Side-chain swaps in a minibinder against a Streptomyces PadR family transcriptional regulator

Target sequence: MAAEGLRGRKEYALTGGGLAELRHWLTATEPQRTVRSDILLRVFFLGVLTPARGRAYLAGLAEMSEREHDELRRLTESIDWGDDSLSVHGRIALEYGLRFNAMRREWAEWAADQIE

Starting binder, 94 residues: NKKAKKIEQFLKLAAKLIKMFFGDDDDDDDDDGGKSYVLYARARFLIAAAASAESESESESEGYYRTSFSDDEMARLKKKDPKFVNNYIEEVPQ

The site had two main parts. Binder helix 1 lay against a largely hydrophobic target surface that included Leu75, Ile79, Trp81, Leu86 and Phe100, edged by acidic residues. Two binder strands paired with the target strand running from Lys10 to Leu14, with binder helix 2 packed nearby. All structures and binding outcomes here were computed, and no affinity was measured. Each step applied its swaps to the best design so far and was compared with it.

Step 1. Phe10Ser + Leu17Asn + Glu73Lys sent computed binding sharply down. In the binder, Phe10 had packed against target Ile79, Trp81, Leu86 and Ser87, Leu17 had touched target Ala93, and Glu73 had formed a salt bridge with target Arg9. The variant could not be placed reliably. Lost hydrophobic packing and the charge reversal were both plausible causes.

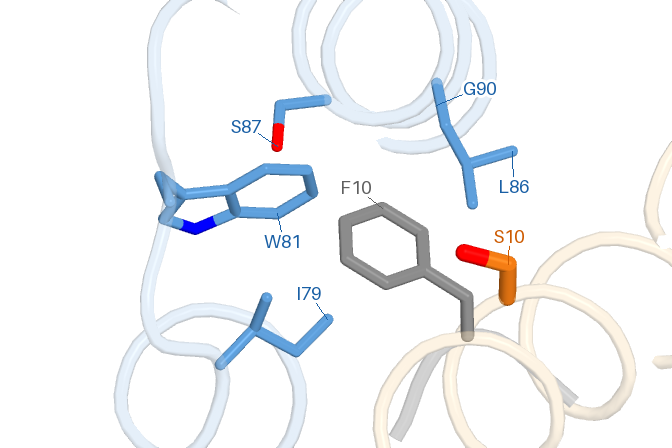
Phe10Ser beside target Ile79, Trp81, Leu86 and Ser87, with the old side chain gray, the new one orange and target residues blue. Only one of the repeated predictions is pictured each time, with dashes for its possible hydrogen bonds; the text goes by what most predictions agree on, which may be fewer bonds.

Step 2. Phe10Asn + Leu17Phe was predicted to destabilize the complex, and the binding pose was again uncertain. Small, polar asparagine probably could not replace the ring beside target Trp81, although a bulkier residue facing target Ala93 may also have interfered.

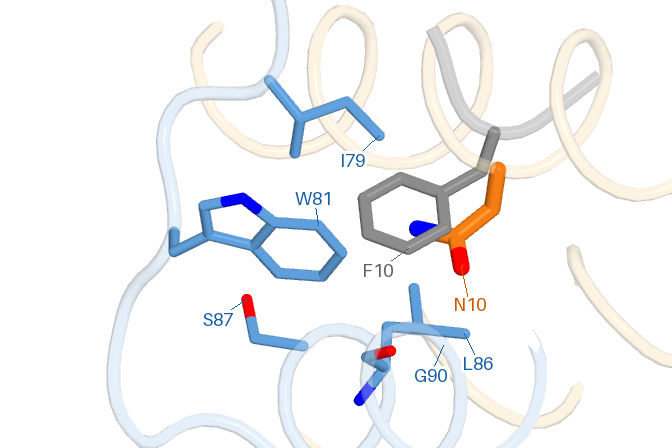
Phe10Asn beside target Ile79, Trp81, Leu86 and Ser87.

Step 3. With Leu13Lys + Phe45Val + Glu90Asp, computed binding fell steeply. Binder Leu13 had sat among target Leu75, Ile79, Gly90 and Leu94, an unwelcoming place for a charge. Binder Phe45 had covered target residues 12 to 14, and binder Glu90 had paired with the backbone of target Ala13. No dependable pose emerged, leaving each swap's share unknown.

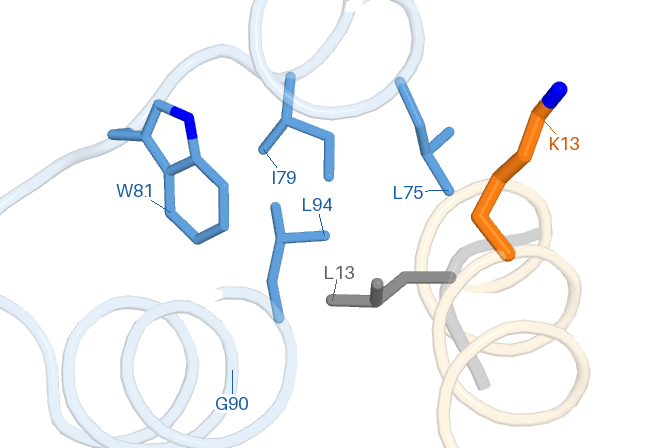
Leu13Lys, laid onto the earlier design's pose, among target Leu75, Ile79, Gly90 and Leu94.

Step 4. Lys16Ala + Ala50Tyr left computed binding about level and was not kept. Binder position 16 lost its salt bridges to target Glu68 and Glu71, while the new tyrosine on helix 2 reached target Ser85 as well as Leu86. Either the bridges mattered little or added packing offset their loss.

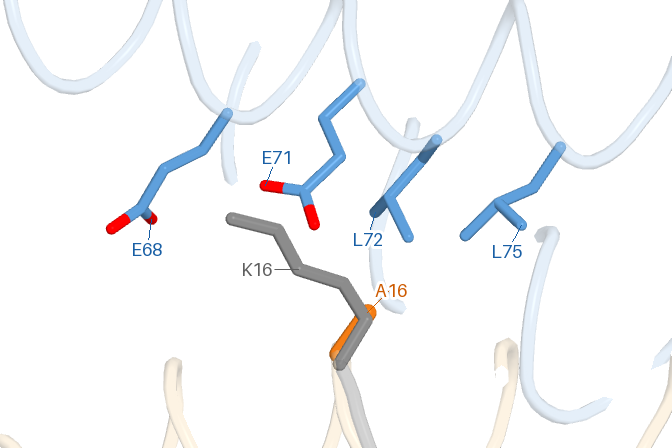
Lys16Ala beside target Glu68, Glu71, Leu72 and Leu75.

Step 5. Computed binding went down with Phe21Leu + Thr67Asp + Asp71Asn. Binder Phe21 had rested on target Tyr96, Gly97 and Phe100, whereas leucine only grazed Tyr96, suggesting that this aromatic patch suited a ring. Binder position 71 also lost its salt bridge to target Lys10. Binder Asp67 retained the backbone hydrogen bond to target Tyr12.

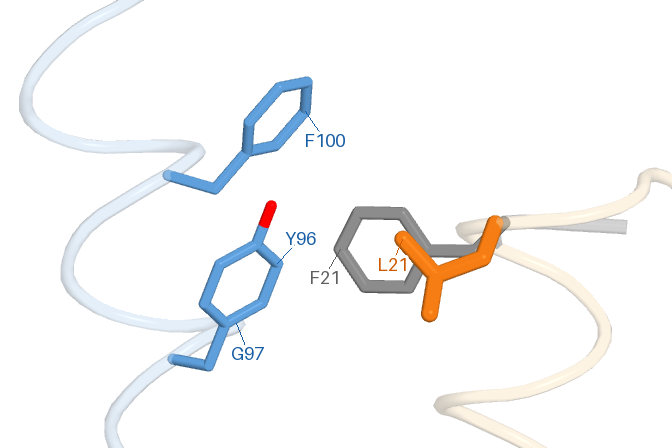
Phe21Leu beside target Tyr96, Gly97 and Phe100.

Step 6. Ala50Leu + Glu54Arg was predicted to stabilize the complex and became the best design so far. Binder Leu50 touched target Leu86, as alanine had, perhaps covering it more fully. Binder loop position 54 made no lasting contact in either form, though binder Glu62 newly met target Gly16. The contacts did not show which swap helped.

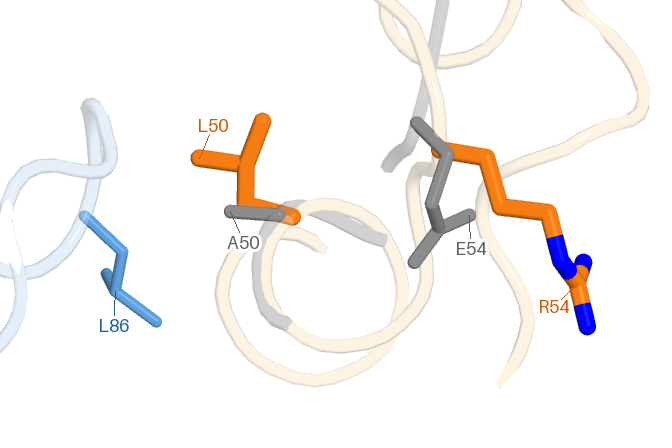
Ala50Leu + Glu54Arg, with target Leu86.

Step 7. Asn87Tyr + Val92Ser lowered computed binding. Both binder positions kept their backbone hydrogen bonds, to target Thr15 and Glu11 respectively. Serine, however, lost valine's packing against target Glu11, Tyr12 and Ala13, which suggested that nonpolar cover of this strand mattered alongside backbone pairing.

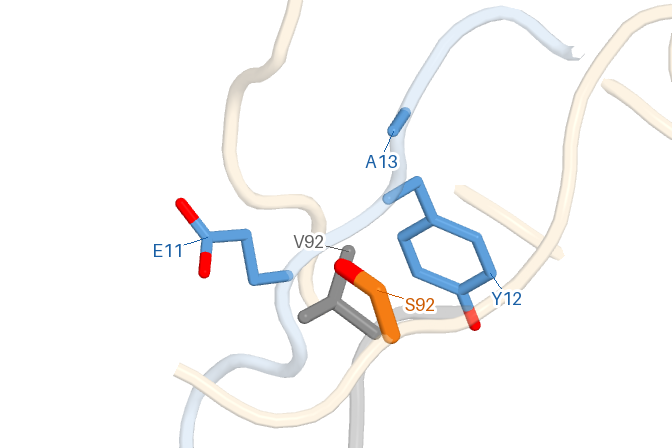
Val92Ser beside target Glu11, Tyr12 and Ala13.

Step 8. Ser68Gly + Glu90Ala made little difference to computed binding and was set aside. Binder position 68 lost its hydrogen bonds to target Arg9. Binder position 90 stopped packing on target Thr15 but stayed paired with Ala13. New contacts from binder helix 2 to target Leu19, Leu22 and Trp25 may have compensated.

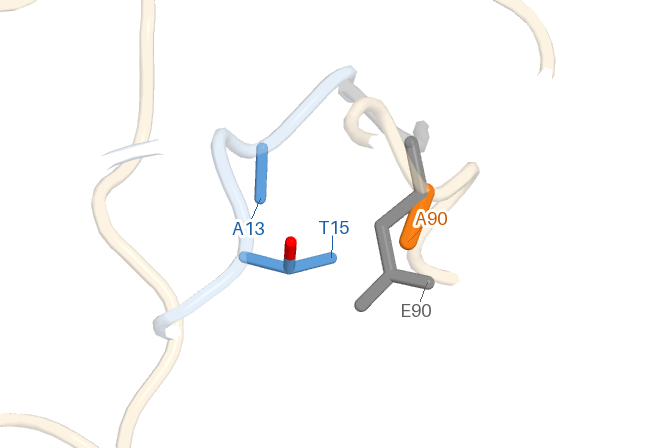
Glu90Ala beside target Ala13 and Thr15.

Step 9. After Ser61Met + Glu62Asp, computed binding was essentially unchanged, and neither swap was retained. Binder loop position 61 stayed clear of the target, and the shorter Asp62 no longer reached target Gly16, apparently a dispensable contact.

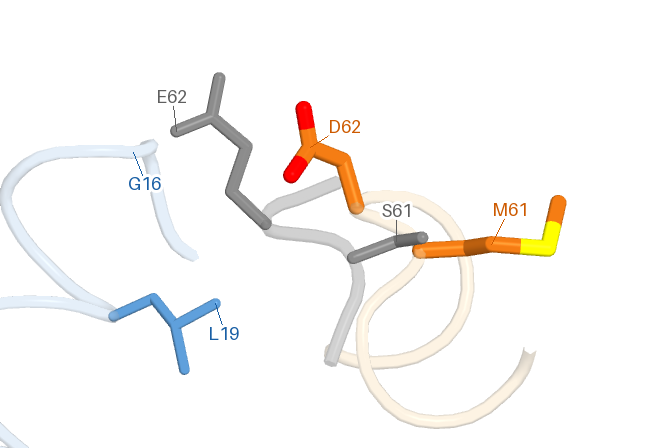
Ser61Met + Glu62Asp near target Gly16 and Leu19.

Step 10. Arg66Glu + Phe69Leu + Glu91Met was predicted to destabilize the complex. Binder Arg66 had packed on target Glu11 and Ala13, and glutamate put a like charge beside Glu11, a possible source of repulsion. Binder Leu69 and Met91 kept their contacts with target Lys10 and Tyr12, but binder Tyr65 lost its backbone hydrogen bond to target Leu14.

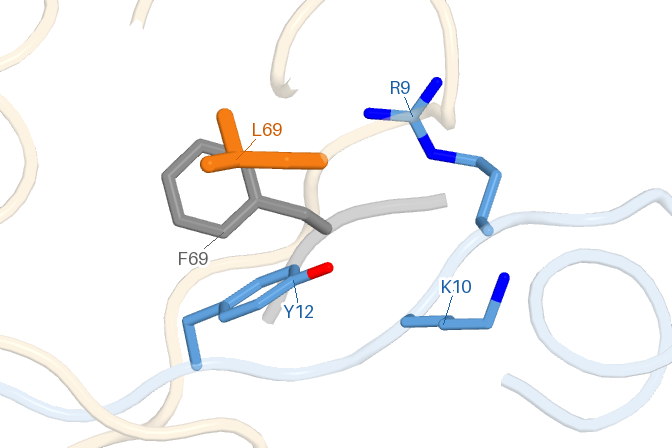
Phe69Leu beside target Arg9, Lys10 and Tyr12.

Step 11. Lys12Glu + Phe22Val + Ser68Thr raised computed binding, and all three were carried forward. Binder Thr68 preserved serine's hydrogen bonds to target Arg9 and added packing on Arg9, Lys10 and Glu11, plausibly through its extra methyl group. Binder Glu12 settled against target Leu75, which lysine had only brushed, and position 22 remained outside the interface. The gain came despite lost salt bridges from binder helix 1 to target Glu68 and Asp80.

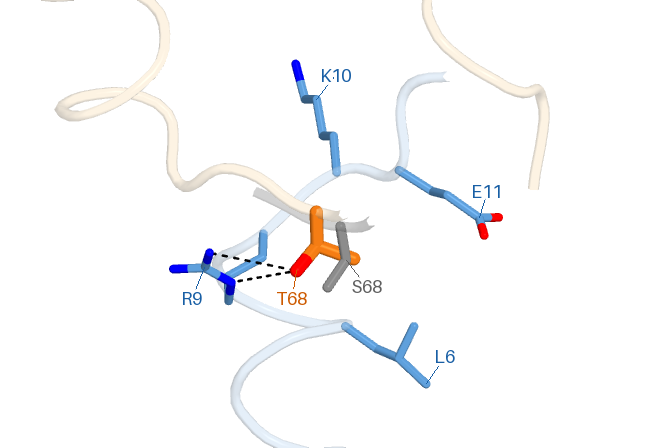
Ser68Thr beside target Arg9, Lys10 and Glu11.

Step 12. Computed binding went up with Met20Gln + Lys35Ile, which became the best design so far. Like methionine, binder Gln20 packed on target Glu68 and Leu72, but its amide also hydrogen-bonded to target Asn101 and the backbone of Glu68. Binder loop position 35 gave up a hydrogen bond to target Gln32. Glutamine seemed the likelier contributor, although it was not tested alone.

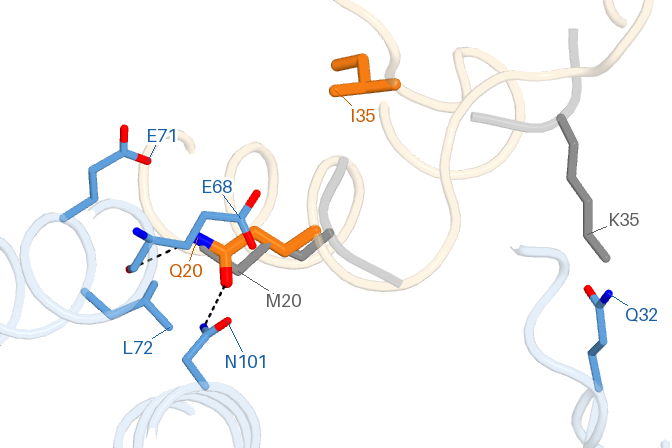
Met20Gln + Lys35Ile, with target Gln32, Glu68, Leu72 and Asn101.

Step 13. Asp32Asn + Ile35Thr + Arg42Tyr brought computed binding down. Neither binder loop position, 32 or 35, held a steady target contact before or after. On binder helix 2, Arg42 had lain against target Leu22 and Trp25. Tyrosine kept Leu22, reached target Leu14 and hydrogen-bonded to the backbone of target Gly18, but left Trp25, possibly a poor trade.

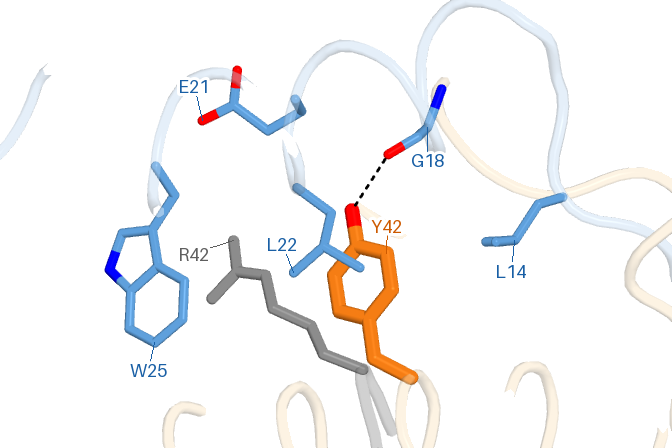
Arg42Tyr among target Leu14, Gly18, Leu22 and Trp25.

Step 14. For Ile35Thr + Arg42Tyr + Gly63Ala, the prediction was a less stable complex. Binder Tyr42 again exchanged target Trp25 for Leu14 and Gly18, while both loop swaps stayed off the target. Binder helix 1 also lost contacts, Leu13 with target Ile79 and Gln20 with target Glu68.

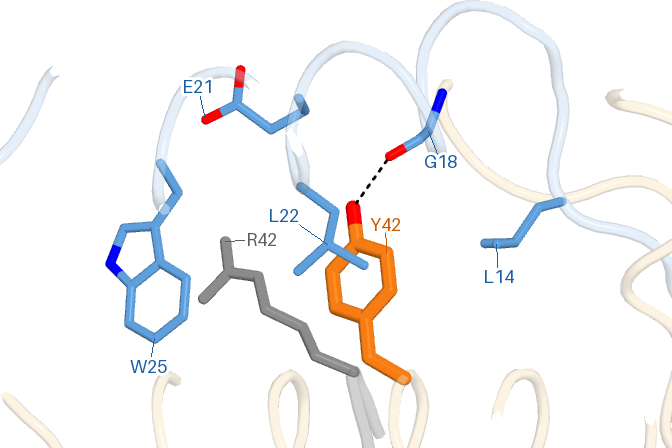
Arg42Tyr with target Leu14, Gly18, Glu21, Leu22 and Trp25.

Step 15. Asp32Asn + Leu46Val reduced computed binding. Binder Leu46 had packed on target Leu22, which the shorter valine scarcely reached. Valine is also less suited to a helix, though a role for the noncontacting binder Asn32 could not be excluded.

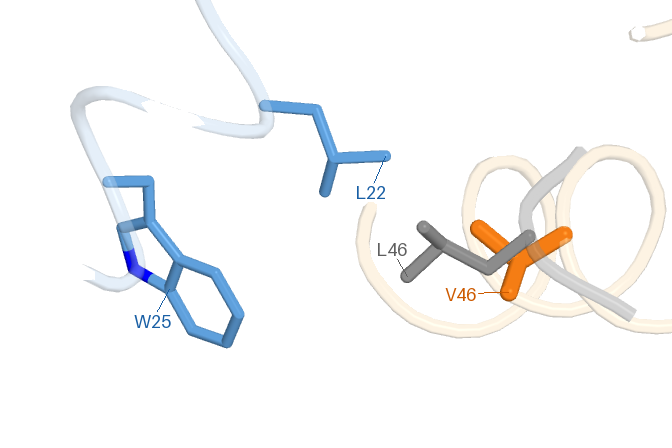
Leu46Val beside target Leu22 and Trp25.

Step 16. Asp32Asn + Arg42Tyr was predicted to destabilize the complex. Binder Asn32 made no steady contact, and Tyr42 once more gained a hydrogen bond to target Gly18 while losing Trp25. Every variant carrying this tyrosine had lower computed binding, pointing to a preference for arginine, whose long chain and flat charged group can lie along a tryptophan. The swap was never made alone, however.

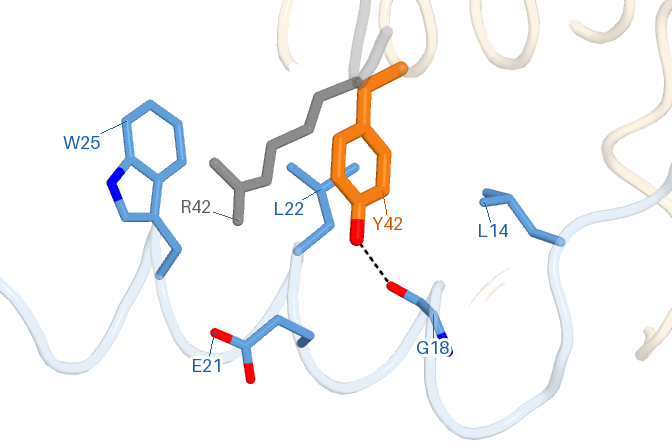
Arg42Tyr beside target Leu14, Gly18, Leu22 and Trp25.

Step 17. Lys16Glu + Phe69His + Ile89Lys caused a large drop in computed binding. Binder Lys16 had packed on target Glu71 and Leu75, and glutamate set a negative charge beside Glu71. Since alanine had been tolerated there in step 4, repulsion was a likelier problem than the missing lysine. Binder His69 kept its contacts with target Lys10 and Tyr12. Binder position 89 moved from target Leu14 to Ala13 and Thr15, hinting at a disturbed strand pairing.

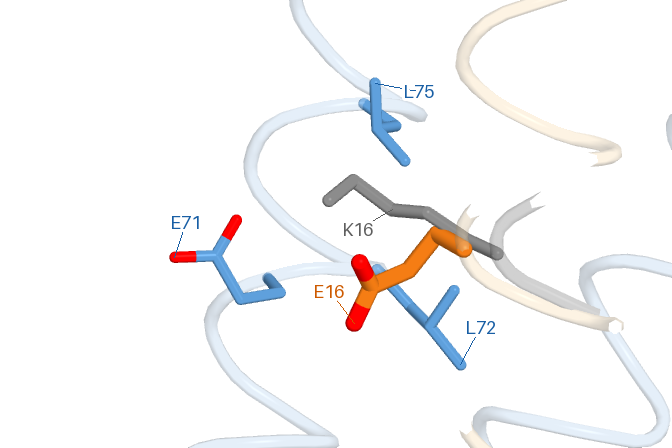
Lys16Glu beside target Glu71, Leu72 and Leu75.

The best design overall came from step 12 and carried Lys12Glu + Met20Gln + Phe22Val + Lys35Ile + Ala50Leu + Glu54Arg + Ser68Thr. Its computed binding was far above that of the starting binder, and its interface was modelled with confidence.

Final binder: NKKAKKIEQFLELAAKLIKQFVGDDDDDDDDDGGISYVLYARARFLIAALASARSESESESEGYYRTTFSDDEMARLKKKDPKFVNNYIEEVPQ

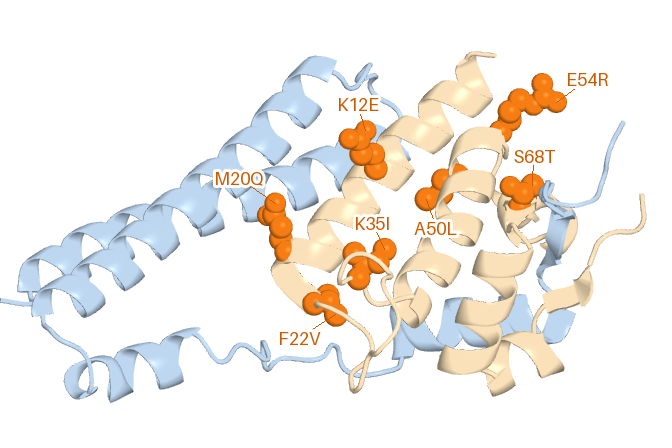
The whole final complex, with the target pale blue, the binder pale orange and side chains that differ from the start as orange spheres.

Because swaps always came in groups, preferences at single positions remained inferences. On binder helix 1, the predictions favored hydrophobic residues at 10, 13 and 17, an aromatic ring at 21, and glutamine at 20, able both to pack and to hydrogen-bond. On helix 2, they favored Arg42 against target Trp25, Phe45 over the target strand, and leucines at 46 and 50 against target Leu22 and Leu86. Along the target strand, they favored intact backbone pairing, with binder Thr68 and nonpolar side chains at 89 and 92, and acidic binder residues at 71 and 73 facing target Lys10 and Arg9. They argued against polar or charged residues at binder positions 10 and 13, shorter side chains at 21 and 46, tyrosine at 42, and acids at 16 or 66, next to target Glu71 and Glu11.